# Side-chain replacements in a minibinder against a tail fiber assembly protein

A tyrosine, grouped with leucine, phenylalanine and methionine side chains, marked the site on the target, a tail fiber assembly protein from Enterobacterales. A 72-residue minibinder met this surface with a helix and several loops.

Target sequence: MEQYYYSTSKNLLFPGSLFSDYNDVGMWPDDAKPVSDEIYQEFGSTPAPAGKIMVTGDDGLPAWGDQPAPTQDELIANAESKKSSLLAAAAAAIAPLQDAVDLDIATDEETALQTAWKKYRVLLNRVDTSVAPDIEWPETPE

Starting binder: SKVEILVKLVNGKTYKLTAVDGVLTTDDEDVTPQEMENFKFVYEVAMKLPVEKRKNPPPPSRIEIFILKEED

In silico complex, binder last:
């Protein structure tokens, strides 16, 4: 086992010491390839220089690149991911409040909070991600 | 189930994340899509590890996560 590895698919560097834990759970990247200690020192344990991000270089090794402007497709994908995450959070917030309402033991505050989350979820479902980044996200309740 | 997670980057920046029924989210708008994908990857590793290793799983470069609280 080499001392350090780089995975282009994850764009992450891995100490070889992680292999047994990651491999035991099926999460060691299939494309991890050995890299020198110097590569790990610069890209694994040192903060990026200002205005730079780590990218995969043409040689398949890490390199410092300029932070690119996102494409329209990337902006839409990011918005879709955000919308999906917010919908999941709203569903999780509503579920216990709905239980209290169903059992007729909800307090006035729980009923009001459920109404706010349900209104939020209605508005959130209507968000059009194709106009990213010009999206007005509804305000998250409490 | 709900899991509270702290992420610490090599530049010292930290983020608080929450996993609800396995769905990882954050309120921090600074997180890039690539960062979020990497956080999800390390979170998945942590949740598959034995309990004694889960709270601070061995980190890949640039990302350290801590499982702060697990609520069933």
């Amino acid at each position: 086992m080499e001392q350090y590895y780089y995975s282009t698919s994850k764009n992450l560097l891995f100490p070889g010491s992680l292999f047994s834990d990651y491999n035991d759970v099926g999460m060691w990247p299939d494309d991890a390839k050995p890299v020198s200690d110097e590569i790990y020192q610069e890209f694994g344990s040192t903060p990026a220089p200002a205005g730079k991000i780590m990218v995969t270089g043409d040689d398949g090794l890490p390199a410092w690149g300029d932070q690119p402007a996102p494409t329209q497709d990337e902006l839409i994908a990011n918005a879709e991911s955000k919308k999906s995450s917010l919908l999941a959070a709203a569903a999780a917030a509503i579920a216990p409040l709905q239980d209290a309402v169903d059992l007729d033991i909800a307090t006035d505050e729980e009923t009001a909070l459920q109404t706010a989350w349900k209104k939020y979820r209605v508005l959130l479902n209507r968000v059009d991600t194709s106009v990213a980044p010009d999206i007005e996200w509804p305000e998250t309740p409490e | 189930s709900k899991v509270e997670i702290l992420v610490k980057l090599v530049n010292g920046k930290t983020y608080k994340l929450t996993a609800v029924d396995g769905v990882l989210t954050t309120d921090d708008e600074d997180v890039t899509p690539q960062e979020m994908e990497n956080f999800k990857f390390v979170y998945e590793v942590a949740m598959k590890l034995p309990v004694e290793k889960r709270k601070n799983p061995p980190p890949p470069s640039r990302i350290e996560i801590f499982i702060l609280k697990e609520e069933d």

That tyrosine, target Tyr22, formed a hydrophobic patch with Leu12, Phe14 and Met27. The binder's helix lay across the patch, while its loops reached the target strand at Leu13 and the stretch from Phe43 to Pro47. None of these binders was made or assayed, and all structures and outcomes were computed.

## 1. Q34N and P60N

In the starting binder, Gln34 on the helix grazed target Lys10, and Pro60 in a loop rested on target Leu12 and Phe14. Predicted affinity decreased when both became asparagine, so the start remained the current lead. Asn34 had no stable partner, and Asn60 kept Leu12 but lost Phe14. A polar amide probably suited this patch less than a proline ring, although neither replacement was tried alone.

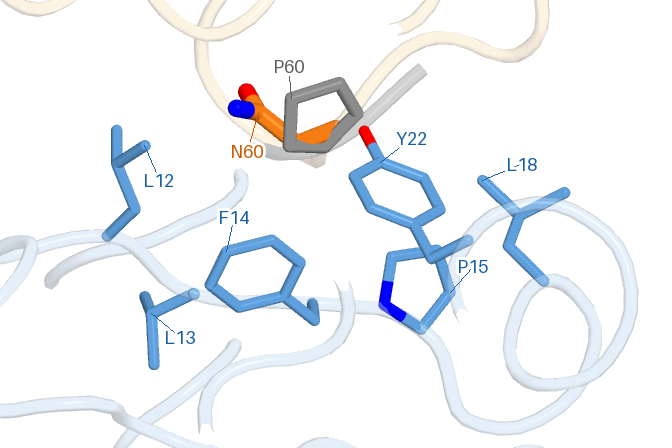
P60N near target Leu12 and Phe14, with the old side chain in gray, the new one in orange and target residues in blue. Here and below, any dashes link polar atoms that lie close in one sampled model; the description keeps to bonds found in a majority of the models.

## 2. V10I and S61A

Both replacements were in binder loops. Val10 lay against target Ser45, Thr46 and Pro47, while Ser61 touched target Gly44 and hydrogen-bonded to the Leu13 backbone through its own backbone and hydroxyl. The pair was expected to enhance affinity and became the current lead. Ile10 retained Ser45 and Thr46. Ala61 kept the bond between backbones and added contact with target Tyr40, suggesting that a small nonpolar group fitted here and the hydroxyl was dispensable.

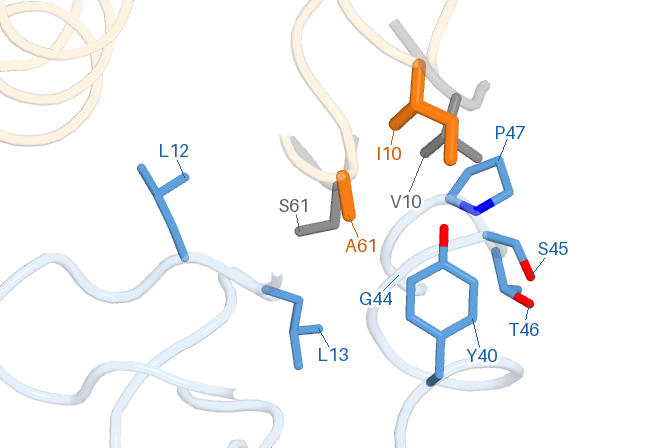
S61A and V10I with target Leu13, Tyr40 and Gly44 through Pro47.

## 3. I10P and E29D

Binder Ile10 leaned on target Ser45 and Thr46, and Glu29, in another loop, just reached target Ser81 and Lys82. The variant was inferior by the score and was dropped. Pro10 made no lasting contact, and Asp29 only brushed target Asn78. Proline may have removed useful bulk while constraining its loop.

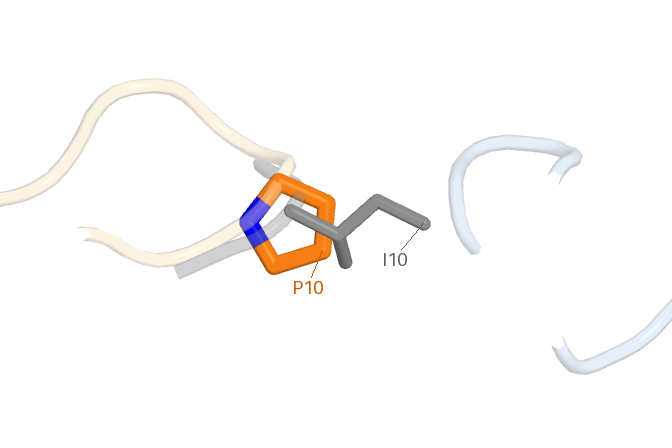
I10P, with the old binder overlaid on the new pose and no target residue near enough to draw.

## 4. P58F and R62D

Binder loop residue Pro58 touched target Leu18 and Asp21, and its backbone hydrogen-bonded to Tyr22. Binder Arg62 donated hydrogen bonds to the target backbone at Phe43 and Thr46. These replacements were expected to reduce affinity and were not kept. Phe58 met Asp21 and Tyr22 without the hydrogen bond, and Asp62 made only glancing contacts. A carboxylate cannot donate to backbone carbonyls, which plausibly contributed.

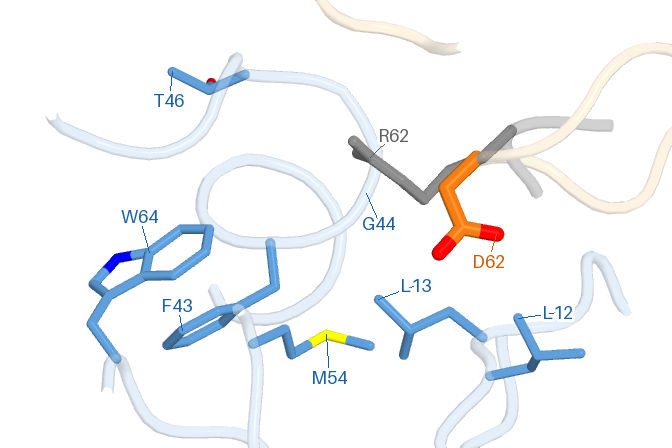
R62D beside target Phe43, Gly44, Thr46 and Met54.

## 5. E44M and K48P

On the binder helix, Glu44 contacted target Met27, and Lys48 contacted target Val25 and Met27. Predicted affinity decreased sharply, and the current lead stood. The variant could not be placed reliably on the target, so no contacts were available to explain the result. Proline lacks a backbone amide hydrogen and may have disturbed the end of the helix.

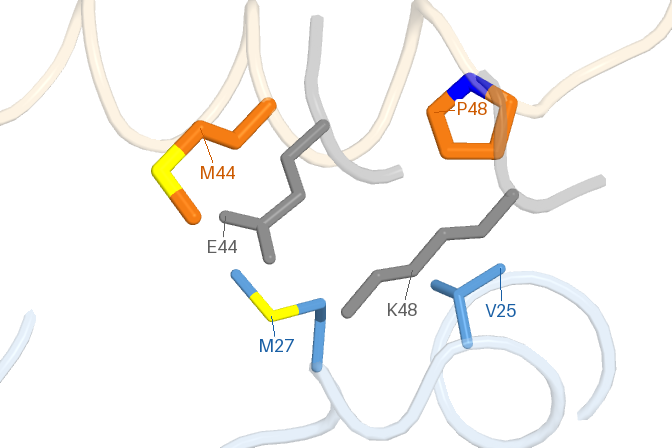
K48P and E44M with target Val25 and Met27.

## 6. E29D and P58W

Binder Glu29 skimmed target Ser81 and Lys82, while Pro58 sat against target Leu18 and Asp21 and bonded to Tyr22. By the score, this combination was inferior to the current lead, which was retained. Asp29 made little contact. Trp58 touched Asp21 and Tyr22 but, like phenylalanine, lost the backbone hydrogen bond, and binder Lys53 shifted toward target Asp24. The large ring may have displaced the loop.

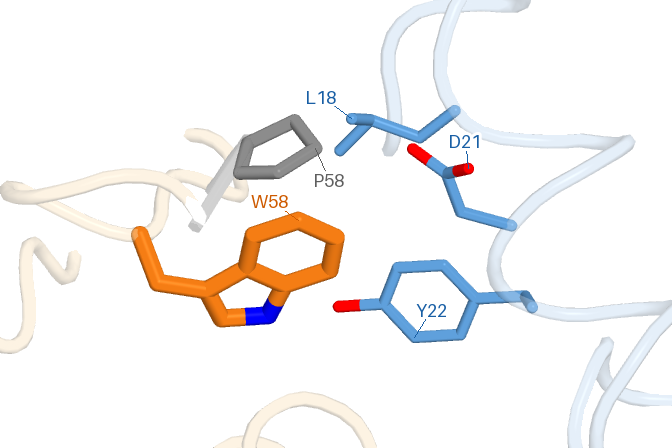
P58W near target Leu18, Asp21 and Tyr22, with the old binder overlaid on the new pose.

## 7. N38K and P59S

Asn38 on the binder helix touched target Leu12, and loop residue Pro59 lay loosely by target Pro15, Leu18 and Tyr22. Predicted affinity increased, and both replacements were carried forward. Lys38 lay along target Asn11 and Leu12 and hydrogen-bonded to the Asn11 backbone. Ser59 remained peripheral, but binder Pro58 gained packing against Tyr22, as did Pro60 against Leu12. Either lysine's reach or a resettled loop could have been responsible.

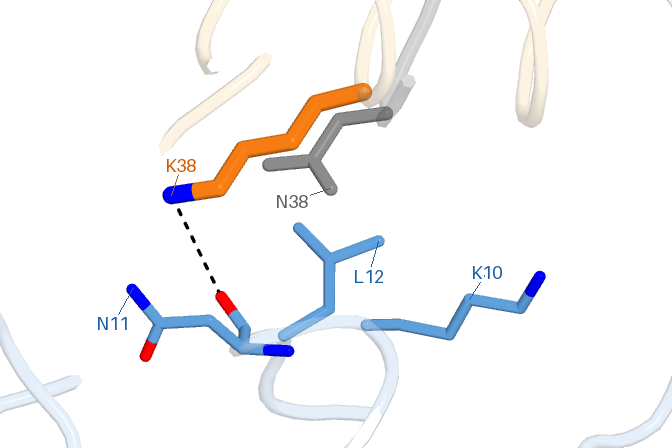
N38K alongside target Lys10, Asn11 and Leu12.

## 8. K38R and P60D

Binder Lys38 bonded to the backbone of target Asn11, and Pro60 covered target Leu12 and Phe14. Replacing them was expected to reduce affinity greatly, and the variant was discarded. Arg38 lost the hydrogen bond, Asp60 lost Phe14, and binder Pro58 no longer bonded to target Tyr22. Placing a charge against hydrophobic side chains was a likely part of the cost.

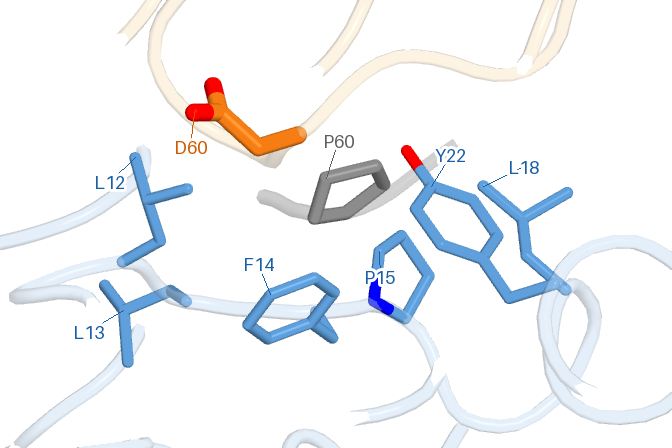
P60D facing target Leu12, Phe14 and Tyr22.

## 9. K48L and P60E

In the current lead, Lys48 touched target Val25, and Pro60 sat on target Leu12 and Phe14. The result was far inferior by the score and was set aside. Leu48 reached both Val25 and target Met27, but Glu60 only grazed target Pro15, and binder Pro58 again lost its bond to target Tyr22. The resemblance to the previous trial pointed to the acid at position 60.

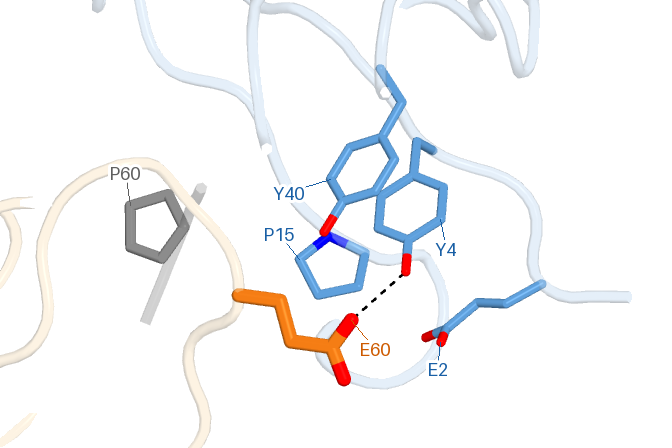
P60E with target Glu2, Tyr4, Pro15 and Tyr40, the old binder overlaid on the new pose.

## 10. F41Y

Phe41 projected from the binder helix among target Lys10, Leu12, Phe14, Tyr22, Met27 and Pro29. With tyrosine, predicted affinity was essentially unchanged, and phenylalanine stayed. Tyr41 preserved nearly all the packing and added a hydrogen bond to the Met27 backbone. That bond may only have repaid the cost of removing water from the hydroxyl.

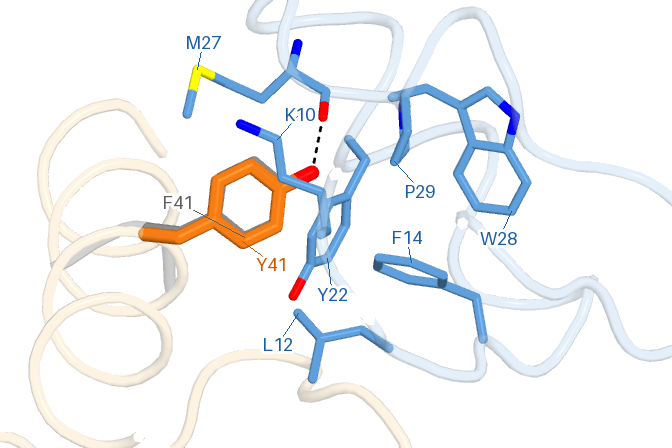
F41Y among target Leu12, Phe14, Tyr22 and Met27.

## 11. R62K

Binder Arg62 bonded to the backbone of target Phe43 and Thr46 and touched Gly44, Met54 and Trp64. Lysine was superior by the score and entered the current lead. It kept both hydrogen bonds and Gly44 while giving up Met54 and Trp64, and binder Ile10 gained target Pro47. The slimmer cation perhaps fitted the carbonyls more easily, though the contacts did not clearly explain the gain.

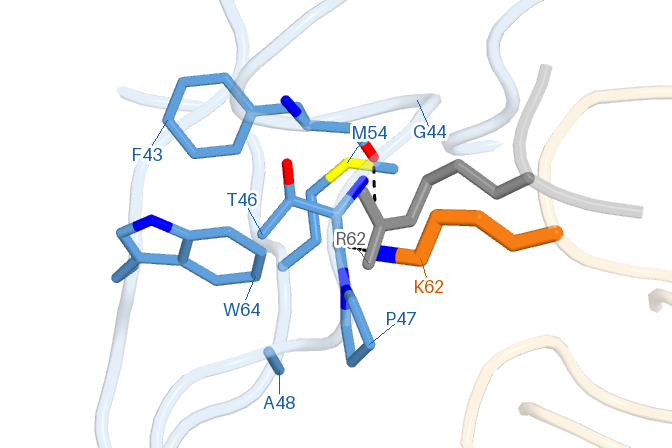
R62K with target Phe43, Gly44, Thr46, Met54 and Trp64.

## 12. V45L and K62Y

Val45 on the binder helix met target Tyr22 and Met27, while Lys62 held the target backbone at Phe43 and Thr46. A large decrease in predicted affinity followed, and neither replacement was kept. Leu45 had the same partners as valine, whereas Tyr62 lost both hydrogen bonds. Binder Leu49 and Lys53 also lost packing against target Asp21. The missing cation probably mattered, but crowding by leucine could not be excluded.

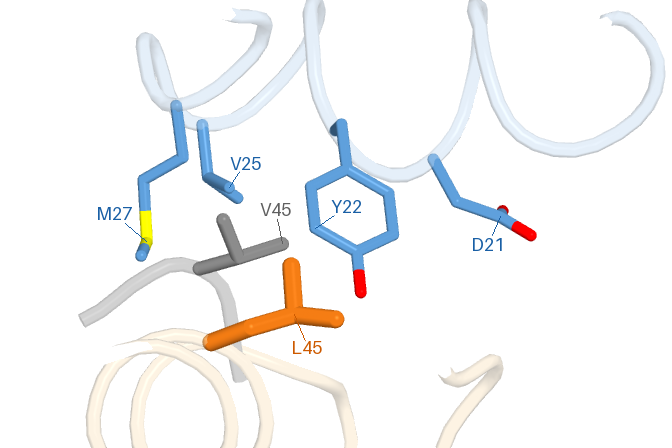
V45L next to target Asp21, Tyr22, Val25 and Met27.

## 13. E29P and F41N

Binder Glu29 now formed a salt bridge with target Lys82, and Phe41 occupied the hydrophobic patch. This pair was far inferior by the score, leaving the current lead in place. Proline abolished the salt bridge, and Asn41 only skirted target Lys10, Leu12 and Met27. A small amide presumably could not stand in for the aromatic ring.

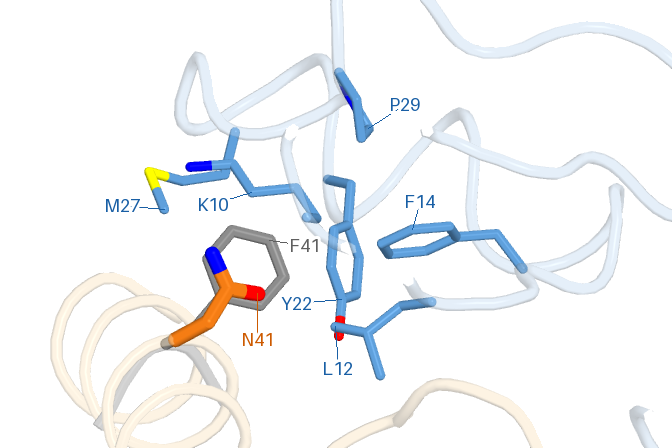
F41N with target Lys10, Leu12, Phe14, Tyr22 and Met27.

## 14. F41H

Binder Phe41, which spanned target Lys10, Leu12, Phe14, Tyr22 and Met27, was replaced alone. Histidine was expected to reduce affinity and was not adopted. It kept Lys10 and Met27 and, like tyrosine, bonded to the Met27 backbone, but it lost Leu12, Phe14 and Tyr22. Broad hydrophobic coverage thus appeared more valuable than the hydrogen bond.

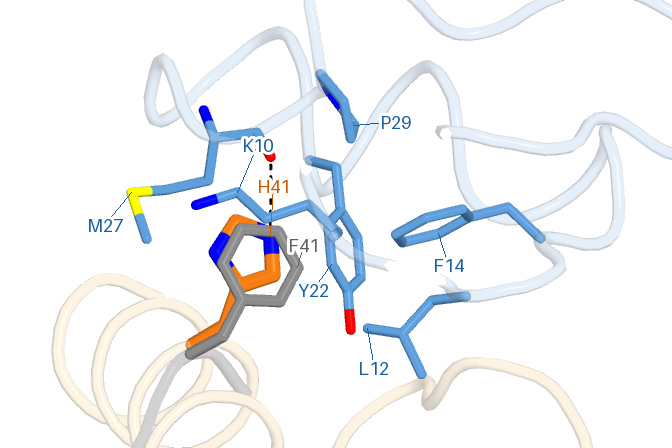
F41H amid target Lys10, Phe14, Tyr22 and Met27.

## 15. E29D and K38Q

Binder Glu29 paired with target Lys82, and binder Lys38 bonded to the backbone of target Asn11. The variant was about level by the score, so the current lead was unchanged. Asp29 lost the salt bridge, while Gln38 bonded to the backbone of target Lys10 and Asn11, and binder Gln34 also engaged Asn11. Either the new bonds offset the loss, or the salt bridge contributed little.

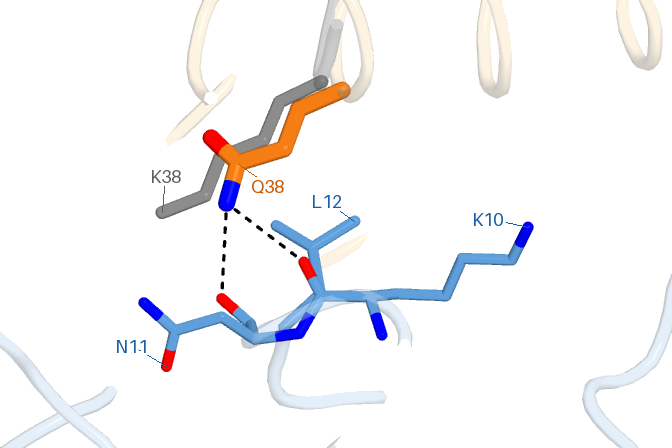
K38Q beside target Lys10, Asn11 and Leu12.

## 16. I10A and F41A

Binder Ile10 rested on target Ser45, Thr46 and Pro47, and Phe41 on the patch around target Tyr22. Shortening both was expected to reduce affinity substantially, and the variant was dropped. Neither alanine held a stable contact, probably because a methyl group could not reach either surface. Their separate shares of the loss were unresolved.

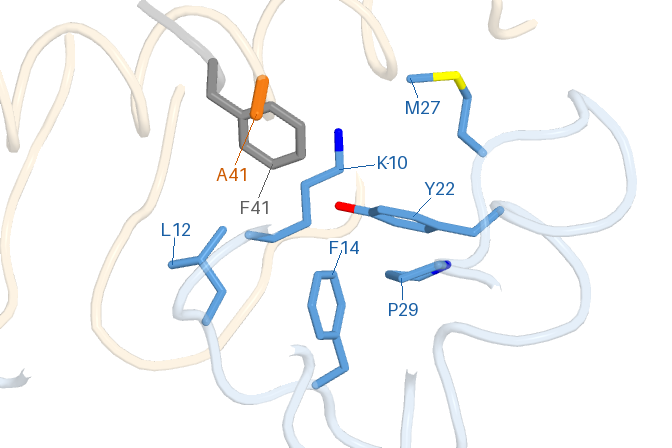
F41A opposite target Leu12, Phe14, Tyr22 and Met27.

## 17. P58R

Binder Pro58 nestled against target Asp21 and Tyr22, with a backbone hydrogen bond to the latter. Predicted affinity decreased with arginine, and proline was retained. Arg58 kept that bond, added bonds to target Ser17 and touched Leu18, but no longer lay against Asp21 or Tyr22. Since aromatic replacements had also fared poorly, albeit in pairs, proline's compact rigidity seemed useful here.

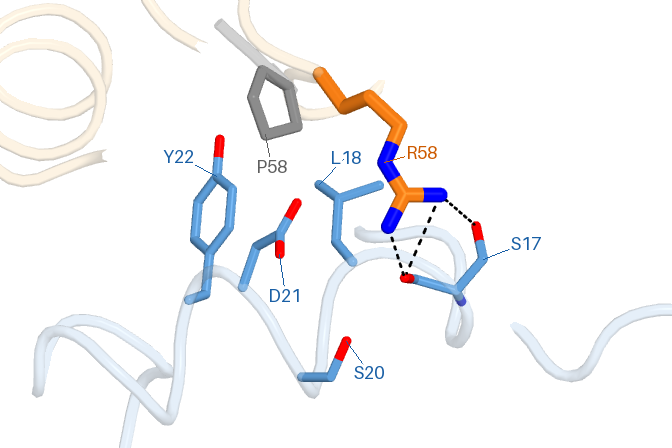
P58R near target Ser17, Leu18, Asp21 and Tyr22.

## The best design and the target's preferences

The best design came from trial 11 and carried V10I, N38K, P59S, S61A and R62K. It was far superior to the start by the score, and its interface was predicted with confidence.

Final binder: SKVEILVKLINGKTYKLTAVDGVLTTDDEDVTPQEMEKFKFVYEVAMKLPVEKRKNPPSPAKIEIFILKEED

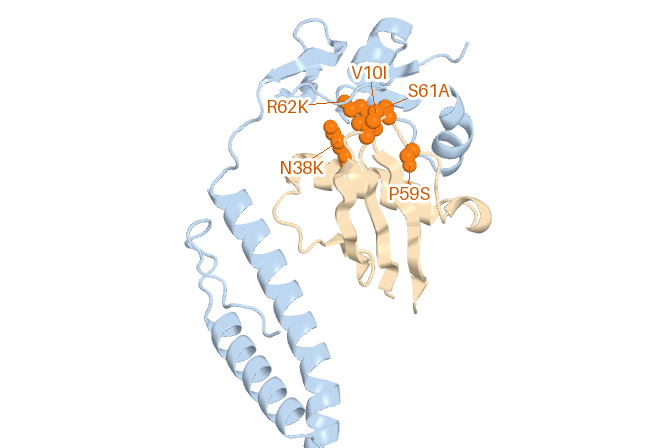
The final complex, with the target in pale blue, the binder in pale orange and side chains differing from the start as orange spheres.

The predictions favored phenylalanine or tyrosine at binder position 41, covering target Leu12, Phe14, Tyr22 and Met27 with support from binder Val45. In the binder loop, they favored prolines at 58 and 60, a small residue at 61 pairing with the backbone of target Leu13, and a cation at 62, preferably lysine, for the carbonyls of target Phe43 and Thr46. Paired replacements gave more tentative support to a branched hydrophobic residue at binder position 10 and to lysine or glutamine at 38, bonding to the backbone of target Asn11.

The predictions disfavored histidine or small residues at 41 and bulky residues at 58. On the evidence of paired replacements, they also disfavored asparagine or acids at 60, aspartate or tyrosine at 62, proline or alanine at 10, and proline at 48. Overall, they favored preserving hydrophobic coverage and existing bonds to the target backbone over adding polar contacts at their expense.